The target is acyl carrier protein, a small acidic protein that carries growing fatty acid chains during their synthesis.

Target sequence: MSDDEILERIKKVITNQLGIEPDDIKLESTFFEDLDADSLDIVELILTFEEAFKIDISDEAAAEMTSVQDVFNFVKKIIEEKG

Its site is mostly helical. The target's Leu40, Val43, Leu47, Ala62 and Ala63 form a hydrophobic patch, bordered by the acidic Asp38, Asp41, Glu44, Glu50, Glu51, Asp59 and Glu60. The binder, a 94-residue minibinder, meets it with helices 2 and 3.

Starting binder sequence: SNREDAMGRVAGMADELEALAEEVLAGYGDRVTEEHLREIEEEYDRLYARFLRKARAILDDPSLSEEEIEEEINHLVDMYGKMYVIIILMILNQ

Backbone model:
Amino acid sequence: MSDDEILERIKKVITNQLGIEPDDIKLESTFFEDLDADSLDIVELILTFEEAFKIDISDEAAAEMTSVQDVFNFVKKIIEEKG
Amino acid sequence: SNREDAMGRVAGMADELEALAEEVLAGYGDRVTEEHLREIEEEYDRLYARFLRKARAILDDPSLSEEEIEEEINHLVDMYGKMYVIIILMILNQ
Repeated sequence: MSDDEILERIKKVITNQLGIEPDDIKLESTFFEDLDADSLDIVELILTFEEAFKIDISDEAAAEMTSVQDVFNFVKKIIEEKG
Repeated sequence: SNREDAMGRVAGMADELEALAEEVLAGYGDRVTEEHLREIEEEYDRLYARFLRKARAILDDPSLSEEEIEEEINHLVDMYGKMYVIIILMILNQ
């Protein structure tokens, strides 16, 4: 799965849950400040990513994820480990 | 019945969330402050209210079979349990 495919899937999840246009979502976007997500939104997003990418995200790792870049880096790491 | 089993899971959710919180907080011991507990209580109230709203929507959905209702409720309970643990960790690690 390419970097572009990972990012596009992340953006689709965020668009579906928060209603934000894909063009307004950047790797550096933070969930809280840039995407205006509350704590419940953030945690629901992370668990939705877990399902969408069929990966396991530990509760501790999920608690530290604050940006799109954090999710992207985690997904990329897991995909490379399975490869 | 599948619907009765689902309603039992919903009715037990508050006890499940309490048990999850107790386990996480025990791992932190004296590092847990009164401010942490106050924030956790506030997030619990928001999370539990949202859970009940979503659970009711599933239980009342006429397009779902009894089996689908139970599956959706089990998934919701599991997801919200995980959400609560993560929220507590977010609070404790700030």

All structures and effects on binding here are computed, not measured. Each step alters the best design so far, and only improvements are carried forward. Mutated residues always belong to the binder.

## Step 1: Arg50

Problem: Is leucine in place of Arg50 likely to make the binder stickier?

Solution: No, predicted binding is about unchanged. On helix 2, the arginine rests against the target's Leu40 and forms salt bridges with its Asp41 and Glu44. Leucine makes no lasting contact, which suggests those bridges are dispensable.

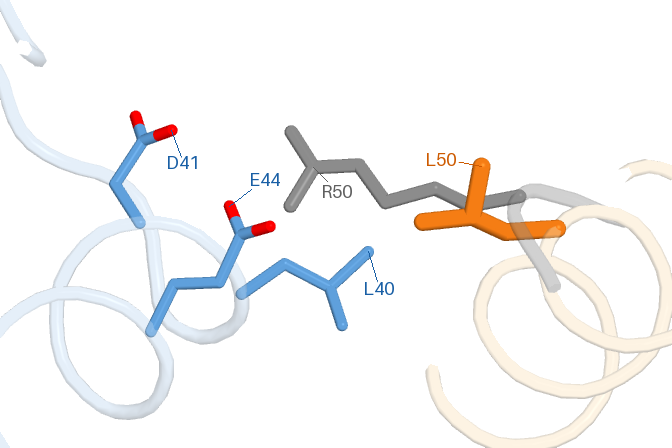
Leucine (orange) in place of Arg50 (gray), with target Leu40, Asp41 and Glu44 in blue. Each close-up shows one of several predicted models, with close polar atoms joined by dashes; the text counts only contacts that most of the models share.

## Step 2: Glu43, Met83, Ile86, Leu89

Problem: Would serine in place of Glu43, alanine in place of Met83, tyrosine in place of Ile86 and asparagine in place of Leu89 make binding worse or better?

Solution: Far worse, by prediction, with no reliable placement on the target. The binder's Met83 and Ile86, on helix 3, normally cover the target's Val43. Shrinking one and enlarging the other may spoil that fit, though no mutation can be blamed alone.

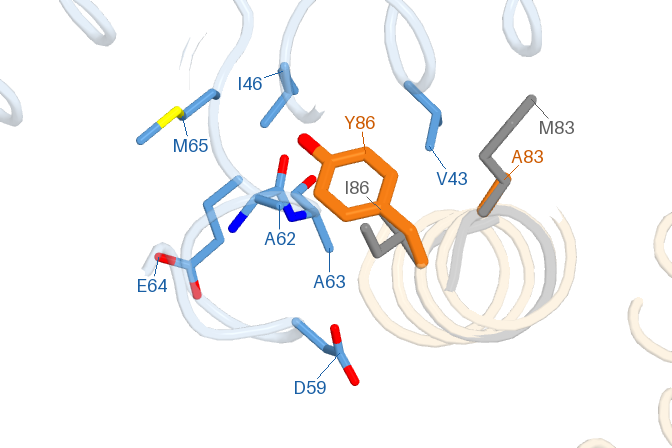
Tyrosine in place of Ile86 and alanine in place of Met83, overlaid on the earlier pose near target Val43, Asp59 and Ala62.

## Step 3: Glu43, Leu47, Met83, Ile86

Problem: Do aspartate in place of Glu43, glutamate in place of Leu47, alanine in place of Met83 and methionine in place of Ile86 give better affinity?

Solution: No, predicted affinity is far poorer, and the binder's position is uncertain. Hydrophobic contacts change on both helices, and a negative charge replaces the leucine that lay against the target's Leu40. Any of these could contribute.

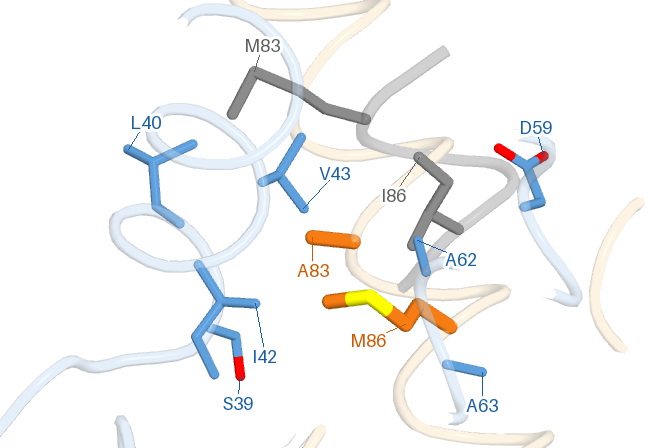
Methionine in place of Ile86 and alanine in place of Met83, with target Leu40, Val43 and Ala62.

## Step 4: Ile87

Problem: With leucine in place of Ile87, does the binder hold on more tightly?

Solution: Seemingly yes: predicted binding improves, and the mutation is kept. From helix 3, isoleucine reaches only the target's Val43, while leucine also meets its Ser39 and Leu40. Branching farther from the backbone probably spreads the same bulk better over this surface.

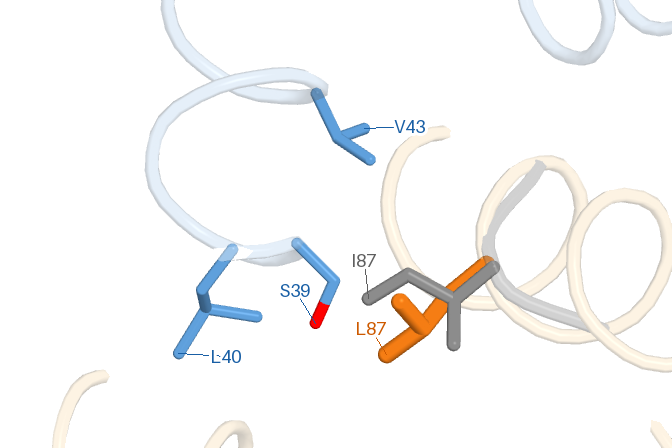
Leucine in place of Ile87, with target Ser39, Leu40 and Val43.

## Step 5: Glu16

Problem: Good or bad for binding: arginine in place of Glu16?

Solution: Neither, as modelled. Positive charge might seem suited to an acidic target, but neither side chain engages it from this position on helix 1.

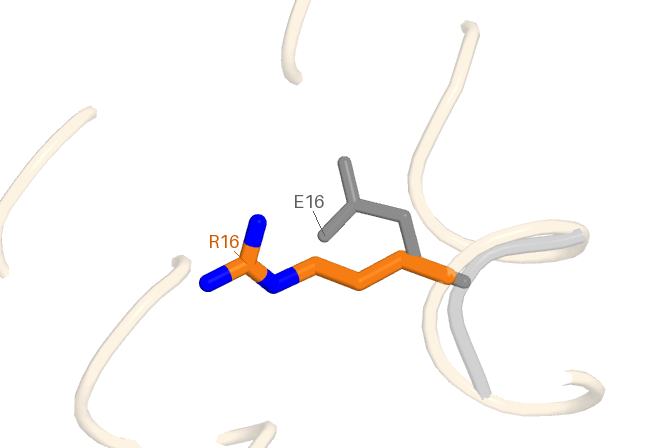
Arginine in place of Glu16, with no target residue close enough to show.

## Step 6: His75

Problem: Say we put lysine in place of His75. Gain, loss or no real change?

Solution: No real change is predicted. The histidine, on helix 3, hydrogen-bonds to the target's Glu51, whereas lysine finds no steady partner. That bond may matter little, or new contacts from the binder's Met79 and Ile86 to the target's Leu47 may compensate.

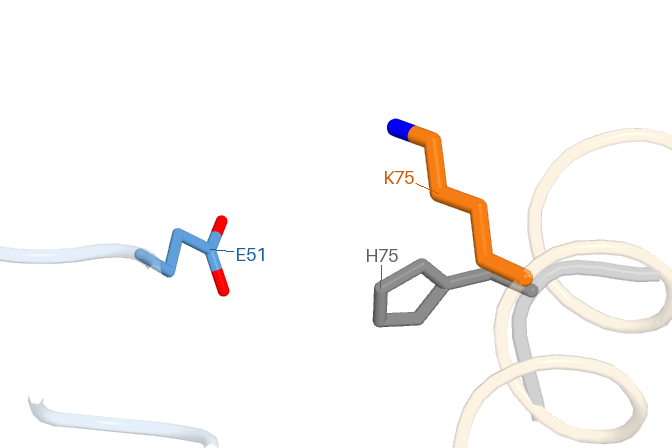
Lysine in place of His75, with target Glu51.

## Step 7: Arg50

Problem: Is phenylalanine in place of Arg50 likely to make the binder stickier?

Solution: No, it is predicted to be less sticky. The ring still meets the target's Leu40 but cannot pair with its Asp41 and Glu44. Leucine loses those bridges harmlessly, so the cost may come from a rigid, bulky ring beside the acids.

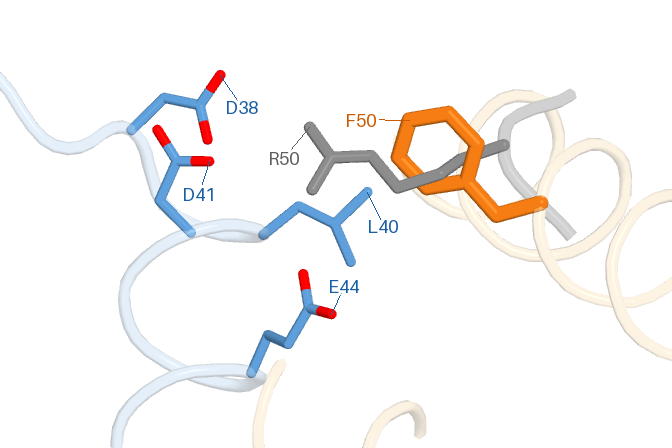
Phenylalanine in place of Arg50, with target Asp38, Leu40, Asp41 and Glu44.

## Step 8: Ile86

Problem: Hypothetically, would threonine in place of Ile86 make binding worse or better?

Solution: Far worse, as computed. Isoleucine nestles among the target's Val43, Asp59, Ala62 and Ala63. Threonine keeps Val43 and hydrogen-bonds to Asp59 but loses both alanines. A polar bond appears a poor trade for hydrophobic filling here.

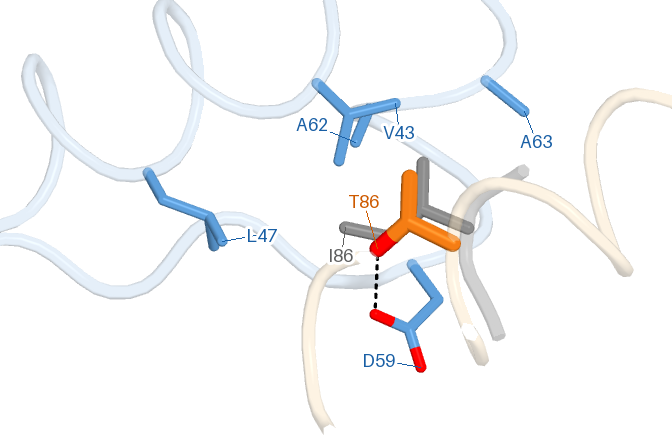
Threonine in place of Ile86, with target Val43, Asp59, Ala62 and Ala63.

## Step 9: Leu47

Problem: Does valine in place of the binder's Leu47 give better affinity than the best design so far has?

Solution: No, predicted affinity is poorer. Leucine extends from helix 2 to the target's Leu40, which the shorter valine only grazes. Reach seems to matter.

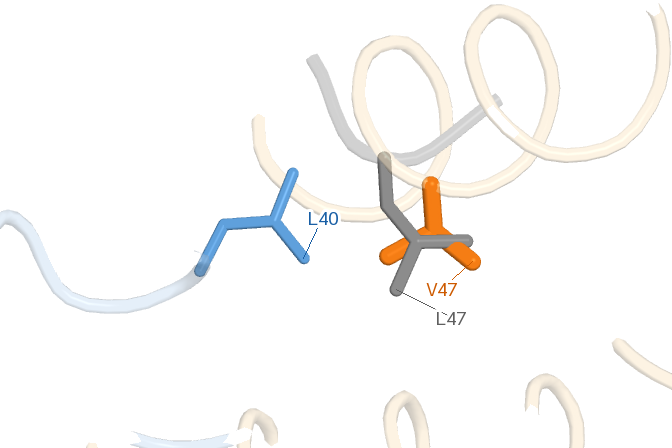
Valine in place of the binder's Leu47, with target Leu40.

## Step 10: Met90

Problem: With alanine in place of Met90, does the binder hold on more tightly?

Solution: Seemingly not; its modelled grip loosens. Late in helix 3, methionine touches the target's Ala63, and alanine is probably too short to do so. Other contacts shift too, with the binder's Lys82 losing the target's Leu47 and Glu50.

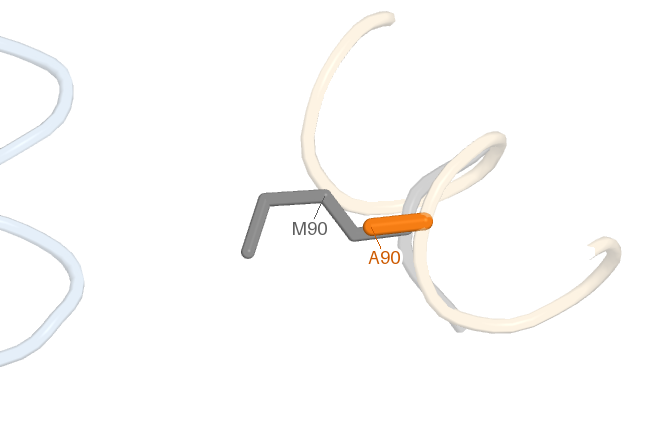
Alanine in place of Met90, with the old binder overlaid on the new pose and no target residue close enough to show.

## Step 11: Met90

Problem: Good or bad for binding: phenylalanine in place of Met90?

Solution: Very bad, by prediction. The ring loses the target's Ala63 and merely brushes its Val43. Taken with alanine's result, this suggests the position needs both length and flexibility.

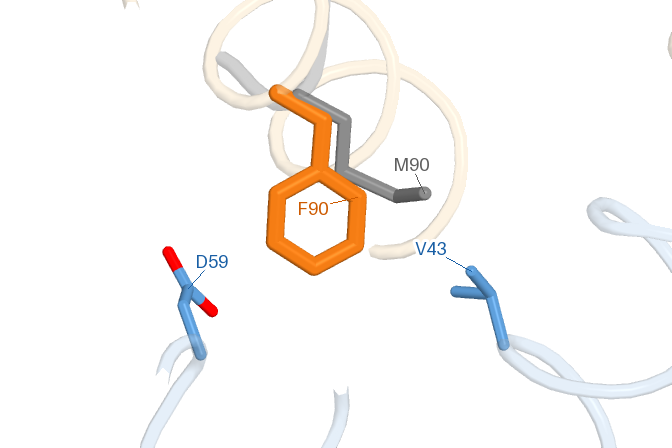
Phenylalanine in place of Met90, with the old binder overlaid on the new pose near target Val43 and Asp59.

## Step 12: Arg46, Met83, Val85, Leu89

Problem: Say we put glutamate in place of Arg46, leucine in place of Met83, and arginine in place of both Val85 and Leu89. Gain, loss or no real change?

Solution: A predicted loss. The new arginines form salt bridges with the target's Asp59 and Glu60, and the leucine adds contact with its Leu40. On helix 2, however, glutamate gives up a bridge to the target's Asp38. Repulsion there may outweigh the additions, but the effects cannot be separated.

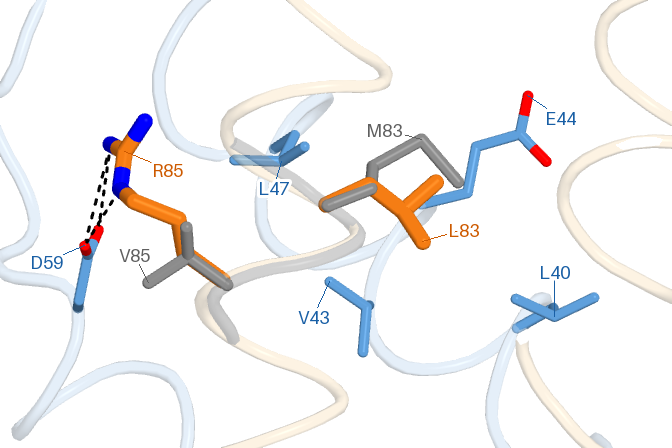
Leucine in place of Met83 and arginine in place of Val85, with target Leu40, Val43, Leu47 and Asp59.

## Step 13: Glu43, Arg46, Lys54, Ile86

Problem: Are glutamine in place of Glu43, valine in place of Arg46, tyrosine in place of Lys54 and methionine in place of Ile86 likely to make the binder stickier?

Solution: No, it is expected to be less sticky. Salt bridges to the target's Asp38 and Glu44 disappear, and methionine trades the target's Asp59 and Ala63 for its Ile46 and Leu47. Lost charge pairing, shifted packing or both could be responsible.

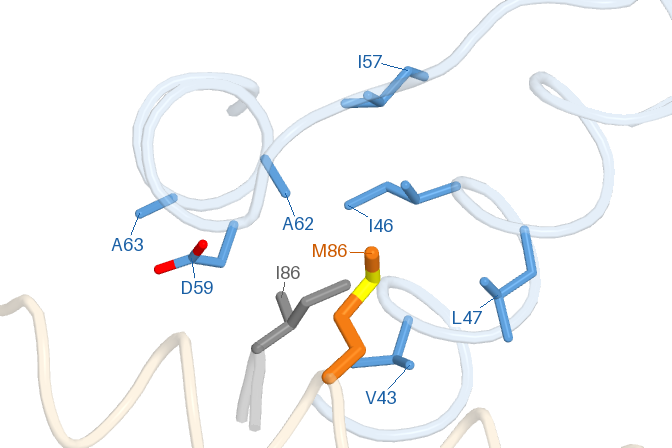
Methionine in place of Ile86, with target Val43, Ile46, Leu47 and Ala62.

## Step 14: Glu35, His75, Tyr84, Leu87

Problem: Would aspartate in place of Glu35, arginine in place of His75, tryptophan in place of Tyr84 and isoleucine in place of Leu87 make binding worse or better?

Solution: Worse, as modelled. Binder positions 35 and 84 make no lasting target contact, and arginine pairs with the target's Glu51. Isoleucine surrenders the target's Ser39 and Leu40, and because it reverses step 4, it is the likeliest cause.

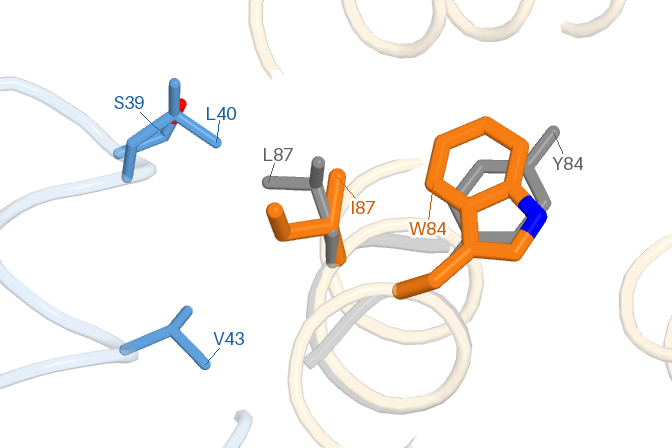
Isoleucine in place of Leu87 and tryptophan in place of Tyr84, with target Ser39, Leu40 and Val43.

## Step 15: Arg46, His75, Lys82, Ile86

Problem: Do tryptophan in place of Arg46, asparagine in place of His75, histidine in place of Lys82 and arginine in place of Ile86 give better affinity?

Solution: No, computed affinity is far poorer, and no dependable complex emerges. The original side chains bond to the target's Asp38, Glu51 and Glu50 and fill the space beside its Val43. Burying arginine there is plausibly costly, though it is not tested alone.

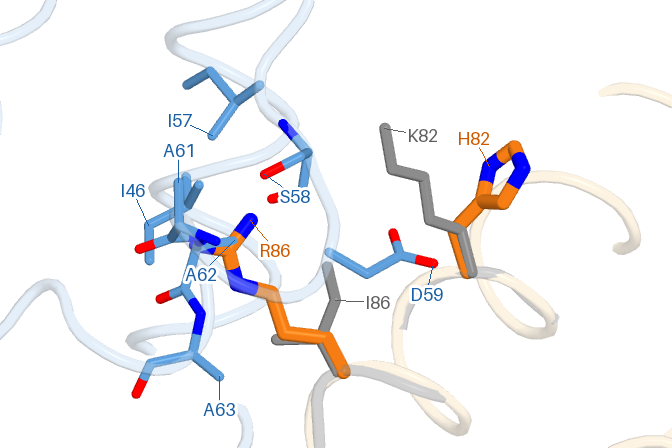
Arginine in place of Ile86 and histidine in place of Lys82, overlaid on the earlier pose near target Ile57, Asp59 and Ala62.

## Step 16: Met79

Problem: With arginine in place of Met79, does the binder hold on more tightly?

Solution: Seemingly yes: the predicted grip tightens, and the mutation is carried forward with Leu87. From helix 3, methionine only skims the target's Leu47. Arginine lies against it, hydrogen-bonds to the target's Thr48 and forms a salt bridge with its Glu51. A long stem with a charged tip apparently suits this boundary between hydrophobic and acidic surface.

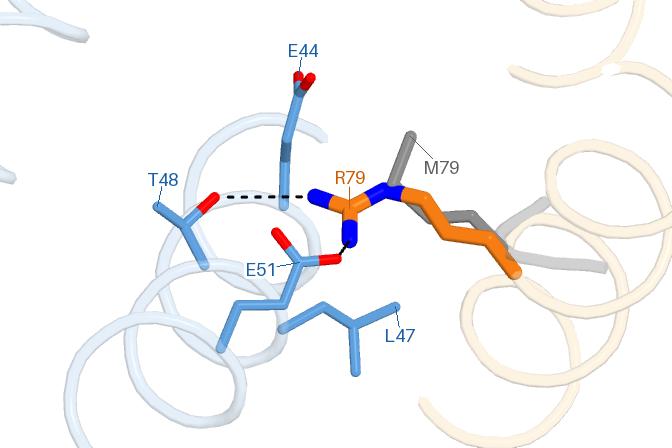
Arginine in place of Met79, with target Glu44, Leu47, Thr48 and Glu51.

## Step 17: Arg46, Arg50, Val85, Asn93

Problem: Good or bad for binding: leucine in place of Arg46, lysine in place of Arg50, alanine in place of Val85 and glutamine in place of Asn93?

Solution: Neither, by prediction. Bridges to the target's Asp38 and Asp41 vanish, though the new lysine pairs with its Glu44. Alanine and glutamine make only glancing contacts. These edges of the interface seem tolerant.

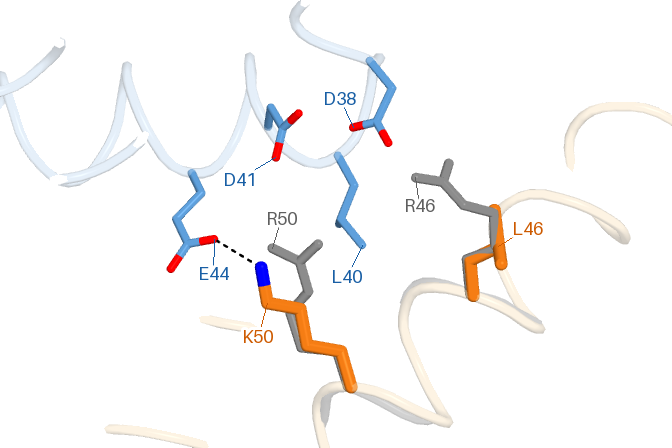
Lysine in place of Arg50 and leucine in place of Arg46, with target Asp38, Leu40, Asp41 and Glu44.

## Step 18: Met13, Glu35, Arg46, Ile86

Problem: Say we put isoleucine in place of Met13, alanine in place of Glu35, lysine in place of Arg46 and valine in place of Ile86. Gain, loss or no real change?

Solution: A predicted gain, and all four are kept. Lysine preserves the bridge to the target's Asp38, valine meets the same target residues as Ile86, and binder positions 13 and 35 stay out of contact. The contacts do not explain the gain, which belongs to the set.

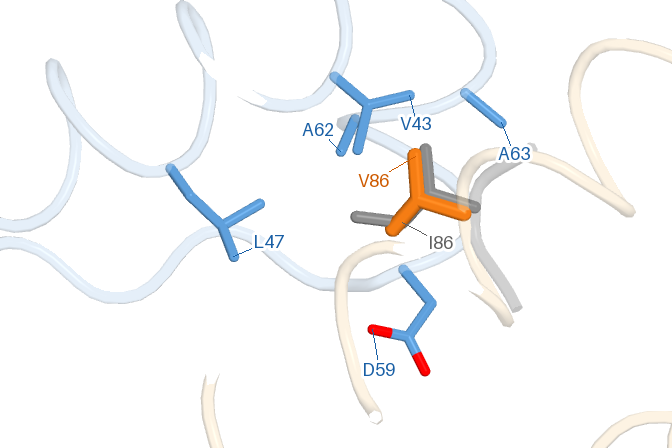
Valine in place of Ile86, with target Val43, Asp59, Ala62 and Ala63.

## The resulting design

The best design overall carries Ile13, Ala35, Lys46, Arg79, Val86 and Leu87. It is predicted to bind far better than the start, with a confidently modelled interface.

Final binder sequence: SNREDAMGRVAGIADELEALAEEVLAGYGDRVTEAHLREIEEEYDKLYARFLRKARAILDDPSLSEEEIEEEINHLVDRYGKMYVVLILMILNQ

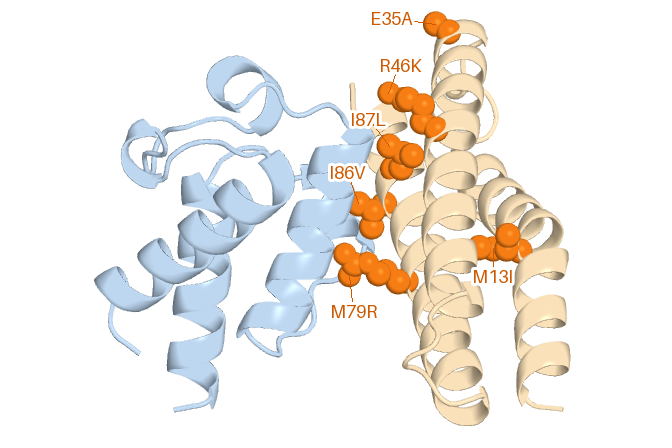
The final complex, with the target pale blue, the binder pale orange and side chains changed from the start as orange spheres.

## What this target wants

The predictions favor closely fitted, nonaromatic hydrophobic side chains around the target's Val43. On binder helix 3, that means valine or isoleucine at 86, leucine at 87 and flexible methionine at 90, alongside Met83, which is never tested alone. On helix 2, the binder's Leu47 supplies the reach to the target's Leu40.

At the acidic rim, they favor arginine at binder position 79, where it combines packing with charge pairing. The binder's Lys46, Arg50, Lys54 and Lys82 also form salt bridges, though several appear dispensable.

They argue against polar threonine at binder position 86, shortened side chains at 47 or 90, and phenylalanine at 50 or 90.